# Reading a nanobody interface, substitution by substitution

The target was a HEPN domain-containing protein: MYESQELEFKNIHEAASEIRKIDVSEECVRIMSKKAVFLCIKLHNVRNAVANILKQEMISAKGDATVSQYTVNCAKENTDVLLMGTLSQYLCLISKMRLQGYYMGEKKAEYDAVASDIEKILKPRLQKK

The starting nanobody, numbered sequentially along its chain, was: EVQLVESGGGLVQTGDSLRLSCAASGSTDLLISMAWFRQAPGKQRELVARVYYGDLLEYADFAKVRFTISRDTAKQTVYLQMSSLRPEDTAVYYCAVSVLLLEYWGQGTQVTVSS

Every structure and binding effect described here was computed, not measured.

## Y52V+Y53T+E58G

We began in the binder's CDR2. Tyr52 lay against the target's Ser95, Arg98 and Leu99, and Glu58 against Leu99 and Tyr102. Tyr53 touched target Lys34, Ser88, Leu91 and Cys92, with a hydrogen bond to Ser88 and a backbone one to Ser95.

Predicted affinity for this variant was severely compromised, and no reliable pose emerged. Shrinking all three side chains probably removed too much contact surface. We kept the starting design as the parent, the best so far.

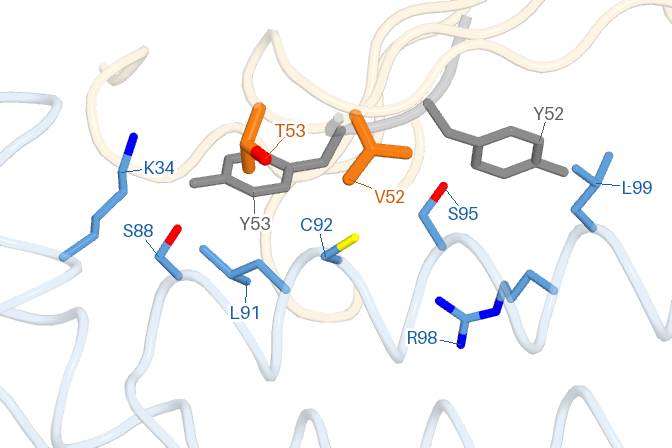
Y53T and Y52V are shown near target Lys34, Ser88, Leu91, Ser95 and Leu99, with old side chains gray, new ones orange and target residues blue. These views use one predicted model apiece and draw its polar contacts as dashes; some don't hold up in repeat predictions, and the text doesn't count them.

## Y53H+E58A+L100R

This variant changed the same Tyr53 and Glu58, along with CDR3's Leu100, which rested on target Glu119 and Leu126.

With these substitutions, the predicted complex was far weaker and could not be confidently placed. A smaller ring, a shortened side chain and a new charge arrived together, so we could not divide the blame.

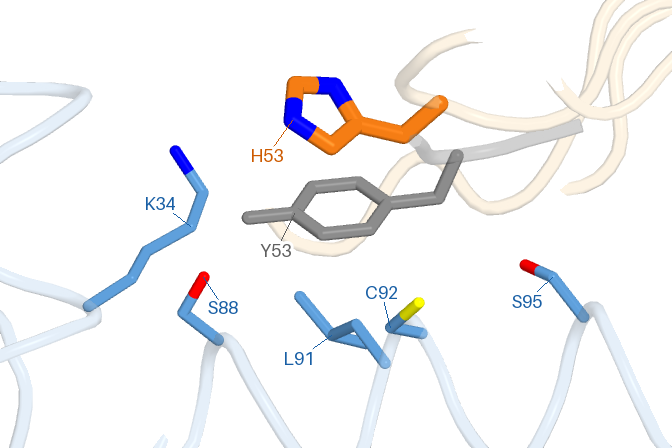
Y53H is overlaid on the parent's pose, beside target Lys34, Ser88, Leu91 and Cys92.

## Y53I

Here only binder Tyr53 changed, the residue spanning target Lys34, Ser88, Leu91 and Cys92.

Y53I seemed to diminish predicted affinity, and left the pose uncertain. Isoleucine is hydrophobic, but has neither a flat ring nor a hydroxyl, so this site probably asked for more than greasiness.

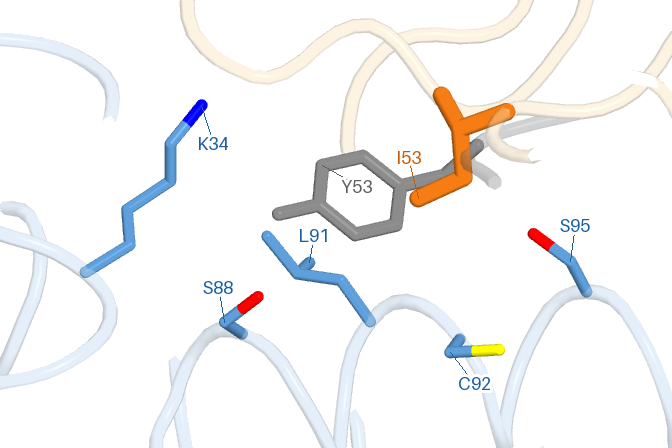
Y53I is shown with target Lys34, Ser88, Leu91, Cys92 and Ser95.

## L30I

Next came CDR1, where binder Leu30 leaned on target Leu126.

Following L30I, the target was predicted to be bound about as well as by the parent. Isoleucine still reached Leu126, as one might expect of an isomer. Elsewhere, binder Leu100 picked up target Gln127, and Tyr53 lost its packing against Ser88. The parent stayed.

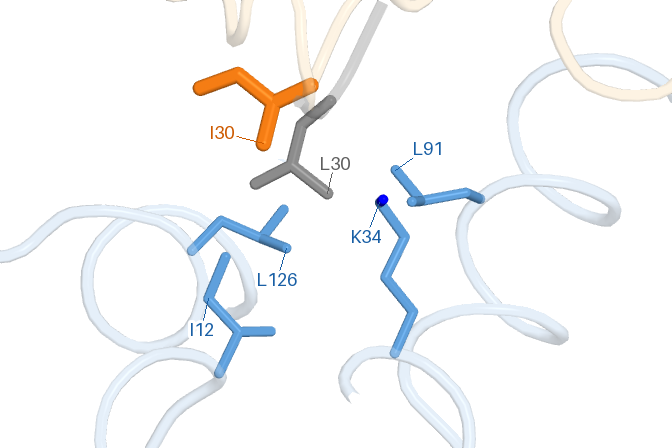
L30I is shown among target Ile12, Lys34, Leu91 and Leu126.

## I32V

Binder Ile32, also in CDR1, only grazed target Leu91, Ile94 and Ser95.

The short version for I32V: likely better binding, and a new parent. Valine brushed those same residues and Glu119. Binder Asp29 traded target Arg30 for Ile12, and Leu100 gained Leu122. Perhaps the smaller side chain let the loops settle differently, since its own contacts explained little.

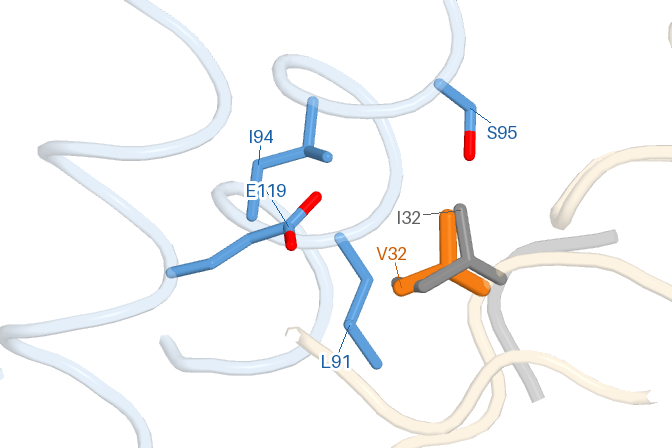
I32V is shown beside target Leu91, Ile94, Ser95 and Glu119.

## Y53W+L100T+L101I

Binder Tyr53 still hydrogen-bonded to target Ser88, and Leu100 now lay on Glu119, Leu122 and Lys123. Binder Leu101 touched Ser116, Glu119 and Lys120, with a backbone hydrogen bond to Glu119.

Predicted affinity was badly compromised, with no dependable pose. Tryptophan might have crowded its site, or the two beta-branched residues might have distorted CDR3.

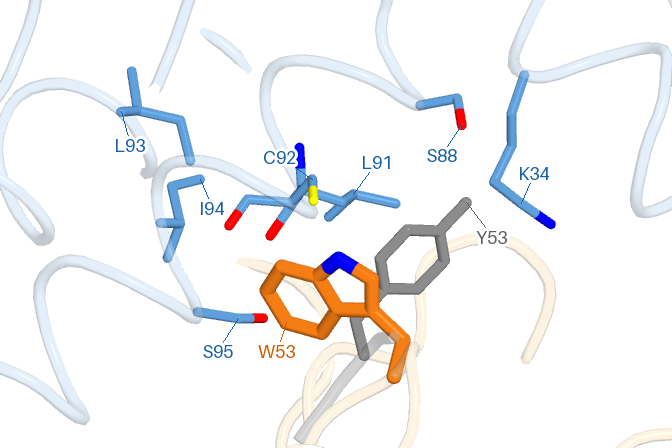
Y53W is overlaid on the parent's pose, near target Lys34, Ser88, Leu91 and Cys92.

## Y52H

This substitution isolated binder Tyr52, which covered target Ser95, Arg98 and Leu99.

When Y52H was introduced, the modelled complex was much weaker, and its arrangement was unresolved. Histidine's smaller, more polar ring was probably a poor cover for Leu99 and the hydrocarbon stretch of Arg98.

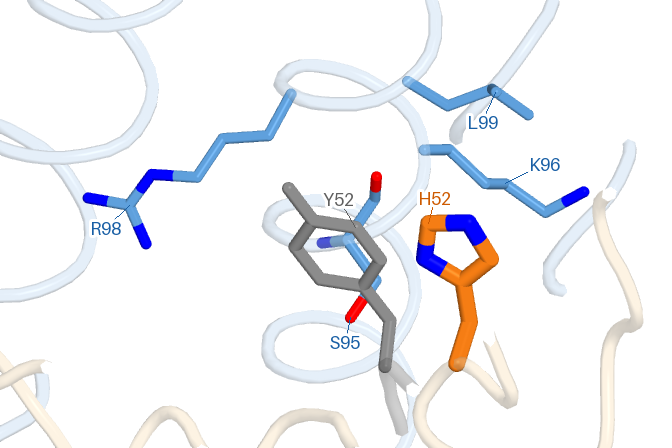
Y52H is shown with target Ser95, Lys96, Arg98 and Leu99.

## D29K+Y52T+L101I

Binder Asp29 touched target Ile12 and made a backbone hydrogen bond to Lys34. It changed along with Tyr52, over target Leu99, and Leu101, beside Glu119.

The combination seemed to diminish predicted affinity sharply, and gave no trustworthy pose. Losing the Tyr52 ring was a plausible cause, though a lysine near target Arg30 and Lys34 could also have been repelled.

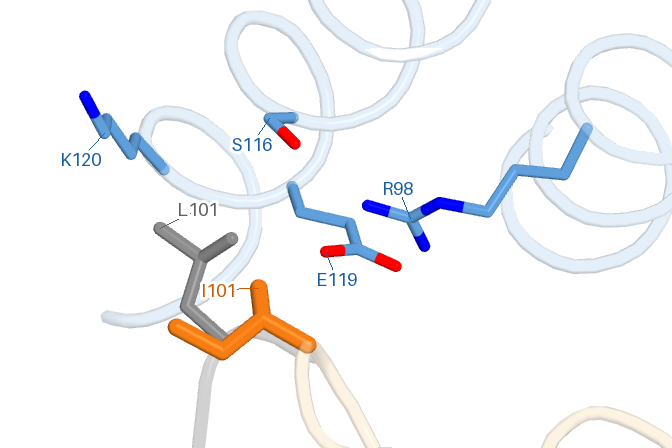
L101I is shown near target Arg98, Ser116, Glu119 and Lys120.

## D29F

Now binder Asp29, with its contacts to target Ile12 and Lys34, changed alone.

Following D29F, the target was predicted to be bound better than by the parent, and we carried it forward. Phenylalanine kept the backbone bond and spread across target Ile12, His13, Ala16, Val29 and Arg30. This partly hydrophobic patch may simply have preferred a nonpolar neighbor to a carboxylate.

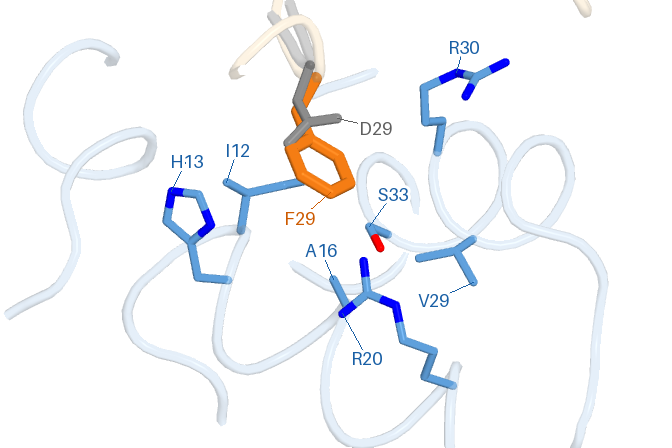
D29F is shown among target Ile12, His13, Ala16, Val29 and Arg30.

## Y52P

We returned to binder Tyr52, on target Ser95, Arg98 and Leu99.

In short, Y52P likely meant far worse binding. No convincing pose was found. Proline removes the aromatic surface and constrains the backbone, and either could have upset CDR2.

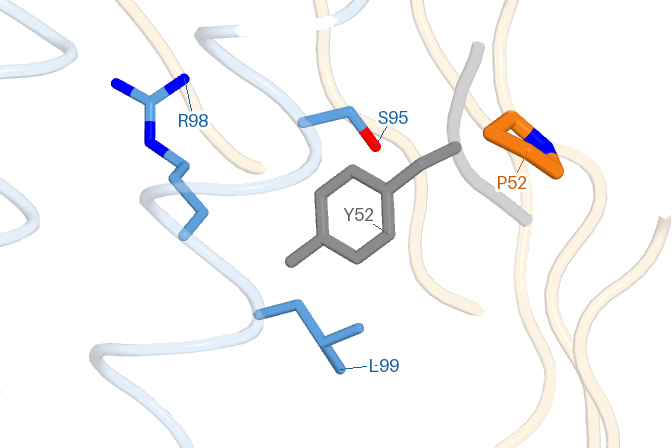
Y52P is shown beside target Ser95, Arg98 and Leu99.

## F29L+S98N+L101G

Binder Phe29 covered the patch around target Ile12. In CDR3, Ser98 had no consistent partner, while Leu101 met target Ser116, Glu119 and Lys120.

Predicted affinity was compromised. Leu29 retained only target Ile12, Arg30 and the Lys34 backbone bond. Asn98 skimmed Glu119, and Gly101 kept just its backbone bond to that residue. Binder Leu30 and Val32 gained Ile12 and Ile94, respectively, but no single substitution could be held responsible for the decline.

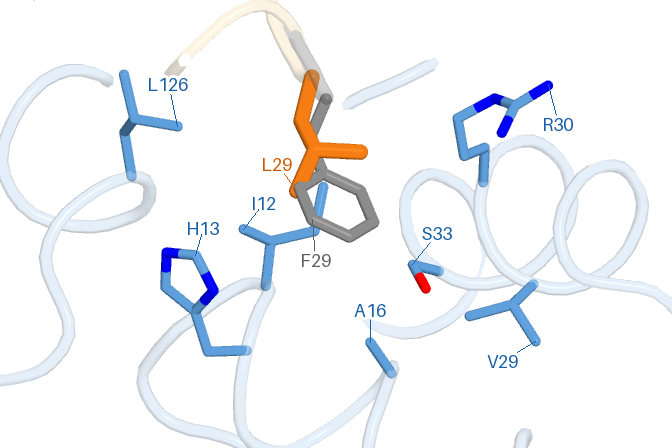
F29L is shown with target Ile12, His13, Ala16, Val29 and Arg30.

## L56G

Binder Leu56, in CDR2, sat against target Ser95, Lys96 and Leu99.

With L56G introduced, the predicted complex was about as tight as before, so the parent stood. Glycine scarcely reached Leu99, but binder Leu47 gained target Tyr102, and Leu57 made a backbone hydrogen bond to Tyr103. Those contacts may have offset the loss.

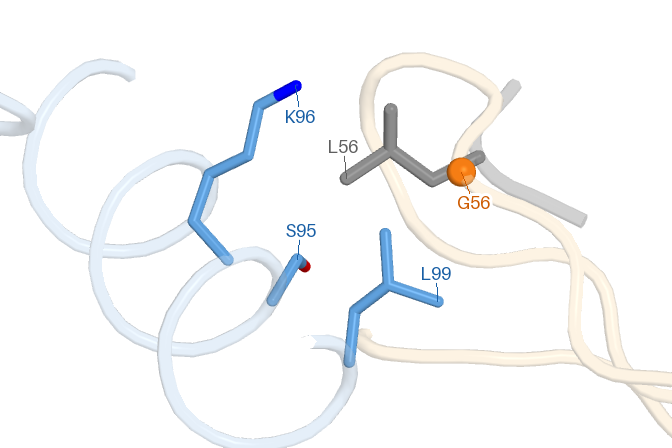
L56G is shown near target Ser95, Lys96 and Leu99.

## L31M+E58Q+L101G

In the binder, Leu31 just brushed target Leu91, Glu58 rested on Tyr102, and Leu101 lay along Ser116, Glu119 and Lys120.

Together these substitutions seemed to enhance predicted affinity, and this variant became the parent. Met31 remained marginal, Gln58 touched both Leu99 and Tyr102, and Gly101 preserved the backbone bond to Glu119. Binder Val32 also gained target Ile94. A neutral amide or a more flexible CDR3 might have helped, but neither was tested alone.

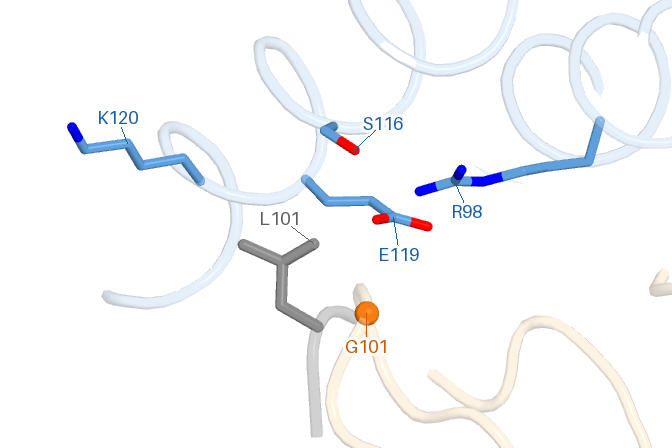
L101G is shown beside target Arg98, Ser116, Glu119 and Lys120.

## F29A

Binder Phe29 now touched target Ile12, His13, Ala16 and Arg30, and still had its backbone bond to Lys34.

Following F29A, predicted binding roughly matched the parent's, and we kept phenylalanine. Alanine held only Ile12. In the framework, Thr73 lost its hydrogen bond to target Glu27, and Gln76 lost Arg30. The contacts did not explain this tolerance, which suggested that the earlier gain owed more to removing aspartate than to adding a ring.

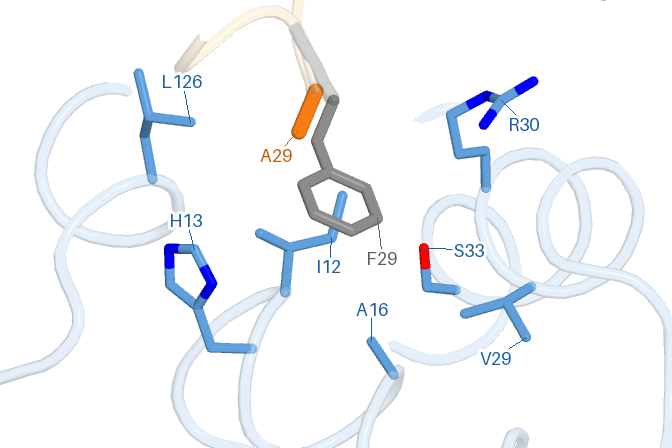
F29A is shown with target Ile12, His13, Ala16 and Arg30.

## F29S+Q58E+G101L

This variant changed binder Phe29, on the Ile12 patch, and reverted two positions: Gln58, on target Leu99 and Tyr102, and Gly101, bonded to Glu119.

The short version: likely worse binding. Ser29 made only glancing contact with Ile12 and Lys34, and binder Thr73 lost its bonds to target Glu27 and Arg30. Glu58 kept both partners, and Leu101 recovered its old ones. A polar residue at 29, the reversions, or both could have been responsible.

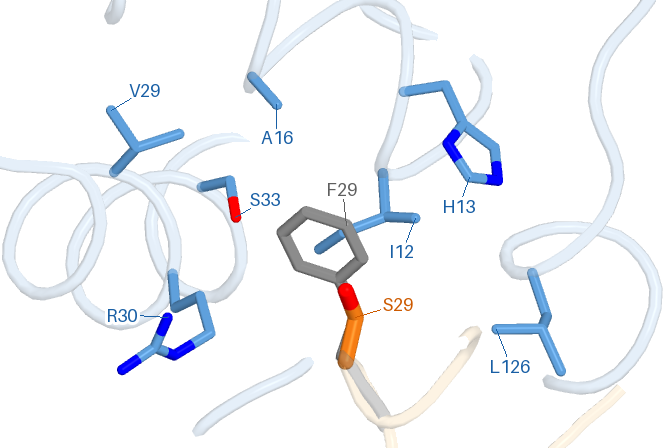
F29S is shown among target Ile12, His13, Ala16, Val29 and Arg30.

## L100K

Binder Leu100 nestled against target Glu119, Leu122 and Lys123.

Predicted affinity for L100K was heavily compromised, and no pose could be trusted. Although Glu119 offered an opposite charge, the site probably favored nonpolar packing, and Lys123 may have repelled the lysine. The earlier arginine and threonine variants fitted that reading, though both carried other substitutions.

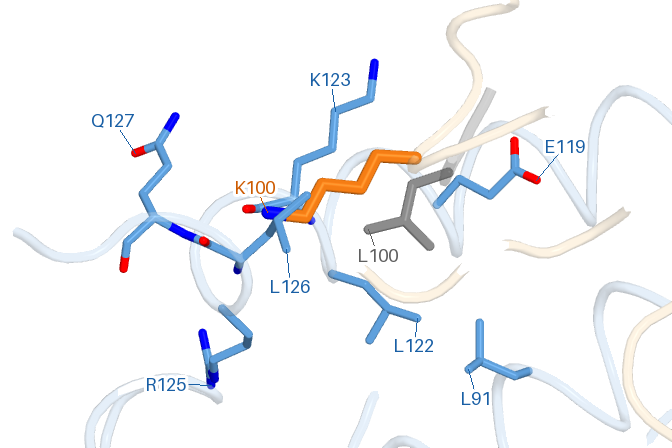
L100K is overlaid on the parent's pose, near target Glu119, Leu122, Lys123 and Leu126.

## Y52F+L57F+V99Y

Binder Tyr52 covered target Ser95, Arg98 and Leu99. Binder Leu57 and Val99 only skimmed target Leu99 and Leu126, respectively.

With these substitutions, the predicted complex was far weaker. Phe52 lost Arg98, Phe57 found no steady partner, and Tyr99 stayed peripheral. Binder Leu100 gained target Leu126, but Leu30, Val32 and Gln58 lost Leu87, Ile94 and Leu99, respectively. The missing hydroxyl may have mattered, or the added bulk may have shifted the loops.

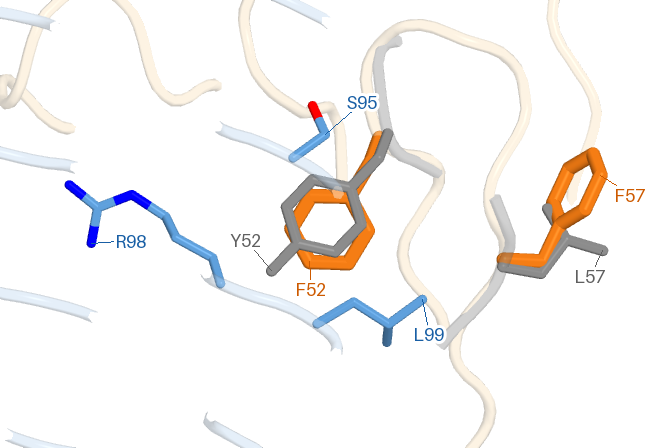
Y52F and L57F are shown with target Ser95, Arg98 and Leu99.

## F29S+V32L+Y52W

Here binder Phe29 started on the Ile12 patch, Val32 on target Ile94, and Tyr52 on Ser95, Arg98 and Leu99.

The trio seemed to diminish predicted affinity. Trp52 kept tyrosine's partners and Leu32 added target Leu91, but Ser29 retained only the Lys34 backbone bond. Binder Leu100 gained Leu126, while Leu30 lost Leu87, and Thr73 and Ala74 lost their backbone bonds to Arg30. As with the other Ser29 variant, a loosened CDR1 and framework edge was a possible, unproven cause.

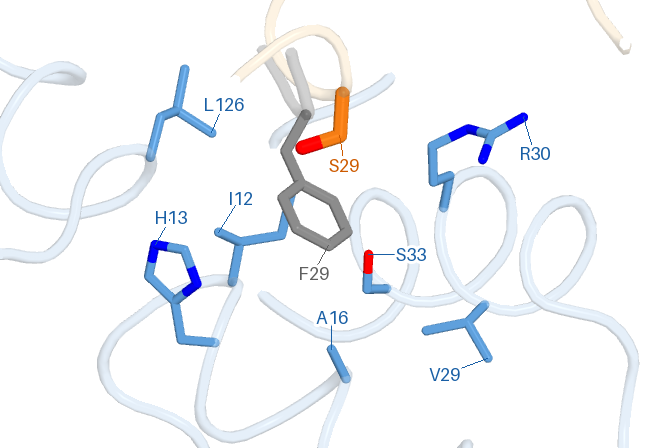
F29S is shown near target Ile12, His13, Ala16, Val29 and Arg30.

## What the predictions favored

The best design carried D29F+L31M+I32V+E58Q+L101G: EVQLVESGGGLVQTGDSLRLSCAASGSTFLMVSMAWFRQAPGKQRELVARVYYGDLLQYADFAKVRFTISRDTAKQTVYLQMSSLRPEDTAVYYCAVSVLGLEYWGQGTQVTVSS

It was predicted to bind far better than the starting nanobody, with a moderately confident interface.

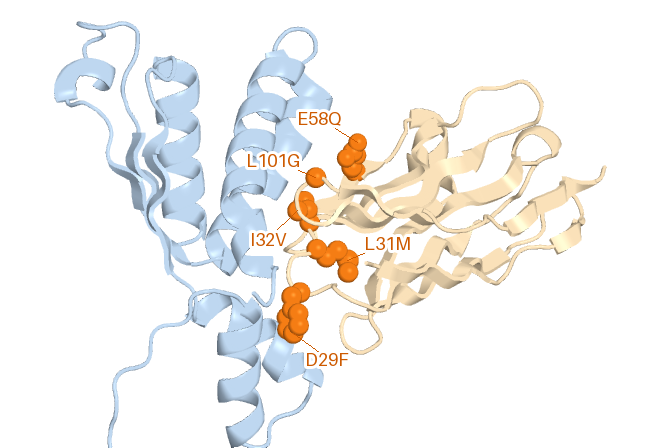
The final complex is shown with the target pale blue, the binder pale orange and the side chains that differ from the start as orange spheres.

So what did this helical surface want? The predictions favored three binder anchors: Tyr52 over target Ser95, Arg98 and Leu99; Tyr53 across Lys34, Leu91 and Cys92, hydrogen-bonded to Ser88; and a nonpolar Leu100 against Glu119, Leu122 and Lys123. Every variant that altered one of them fared worse.

Around those anchors, the models preferred a nonpolar binder residue at 29, facing target Ile12, where alanine served about as well as phenylalanine. They favored valine over isoleucine at 32, and accepted isoleucine at 30 and glycine at 56. Met31, Gln58 and Gly101 earned support only as a group, with Gly101 keeping the backbone bond to target Glu119.

The substitutions to avoid, on these predictions, were those that shrank either tyrosine or put a positive charge at 100. More tentatively, so were serine at 29 and extra aromatic bulk at 57 and 99.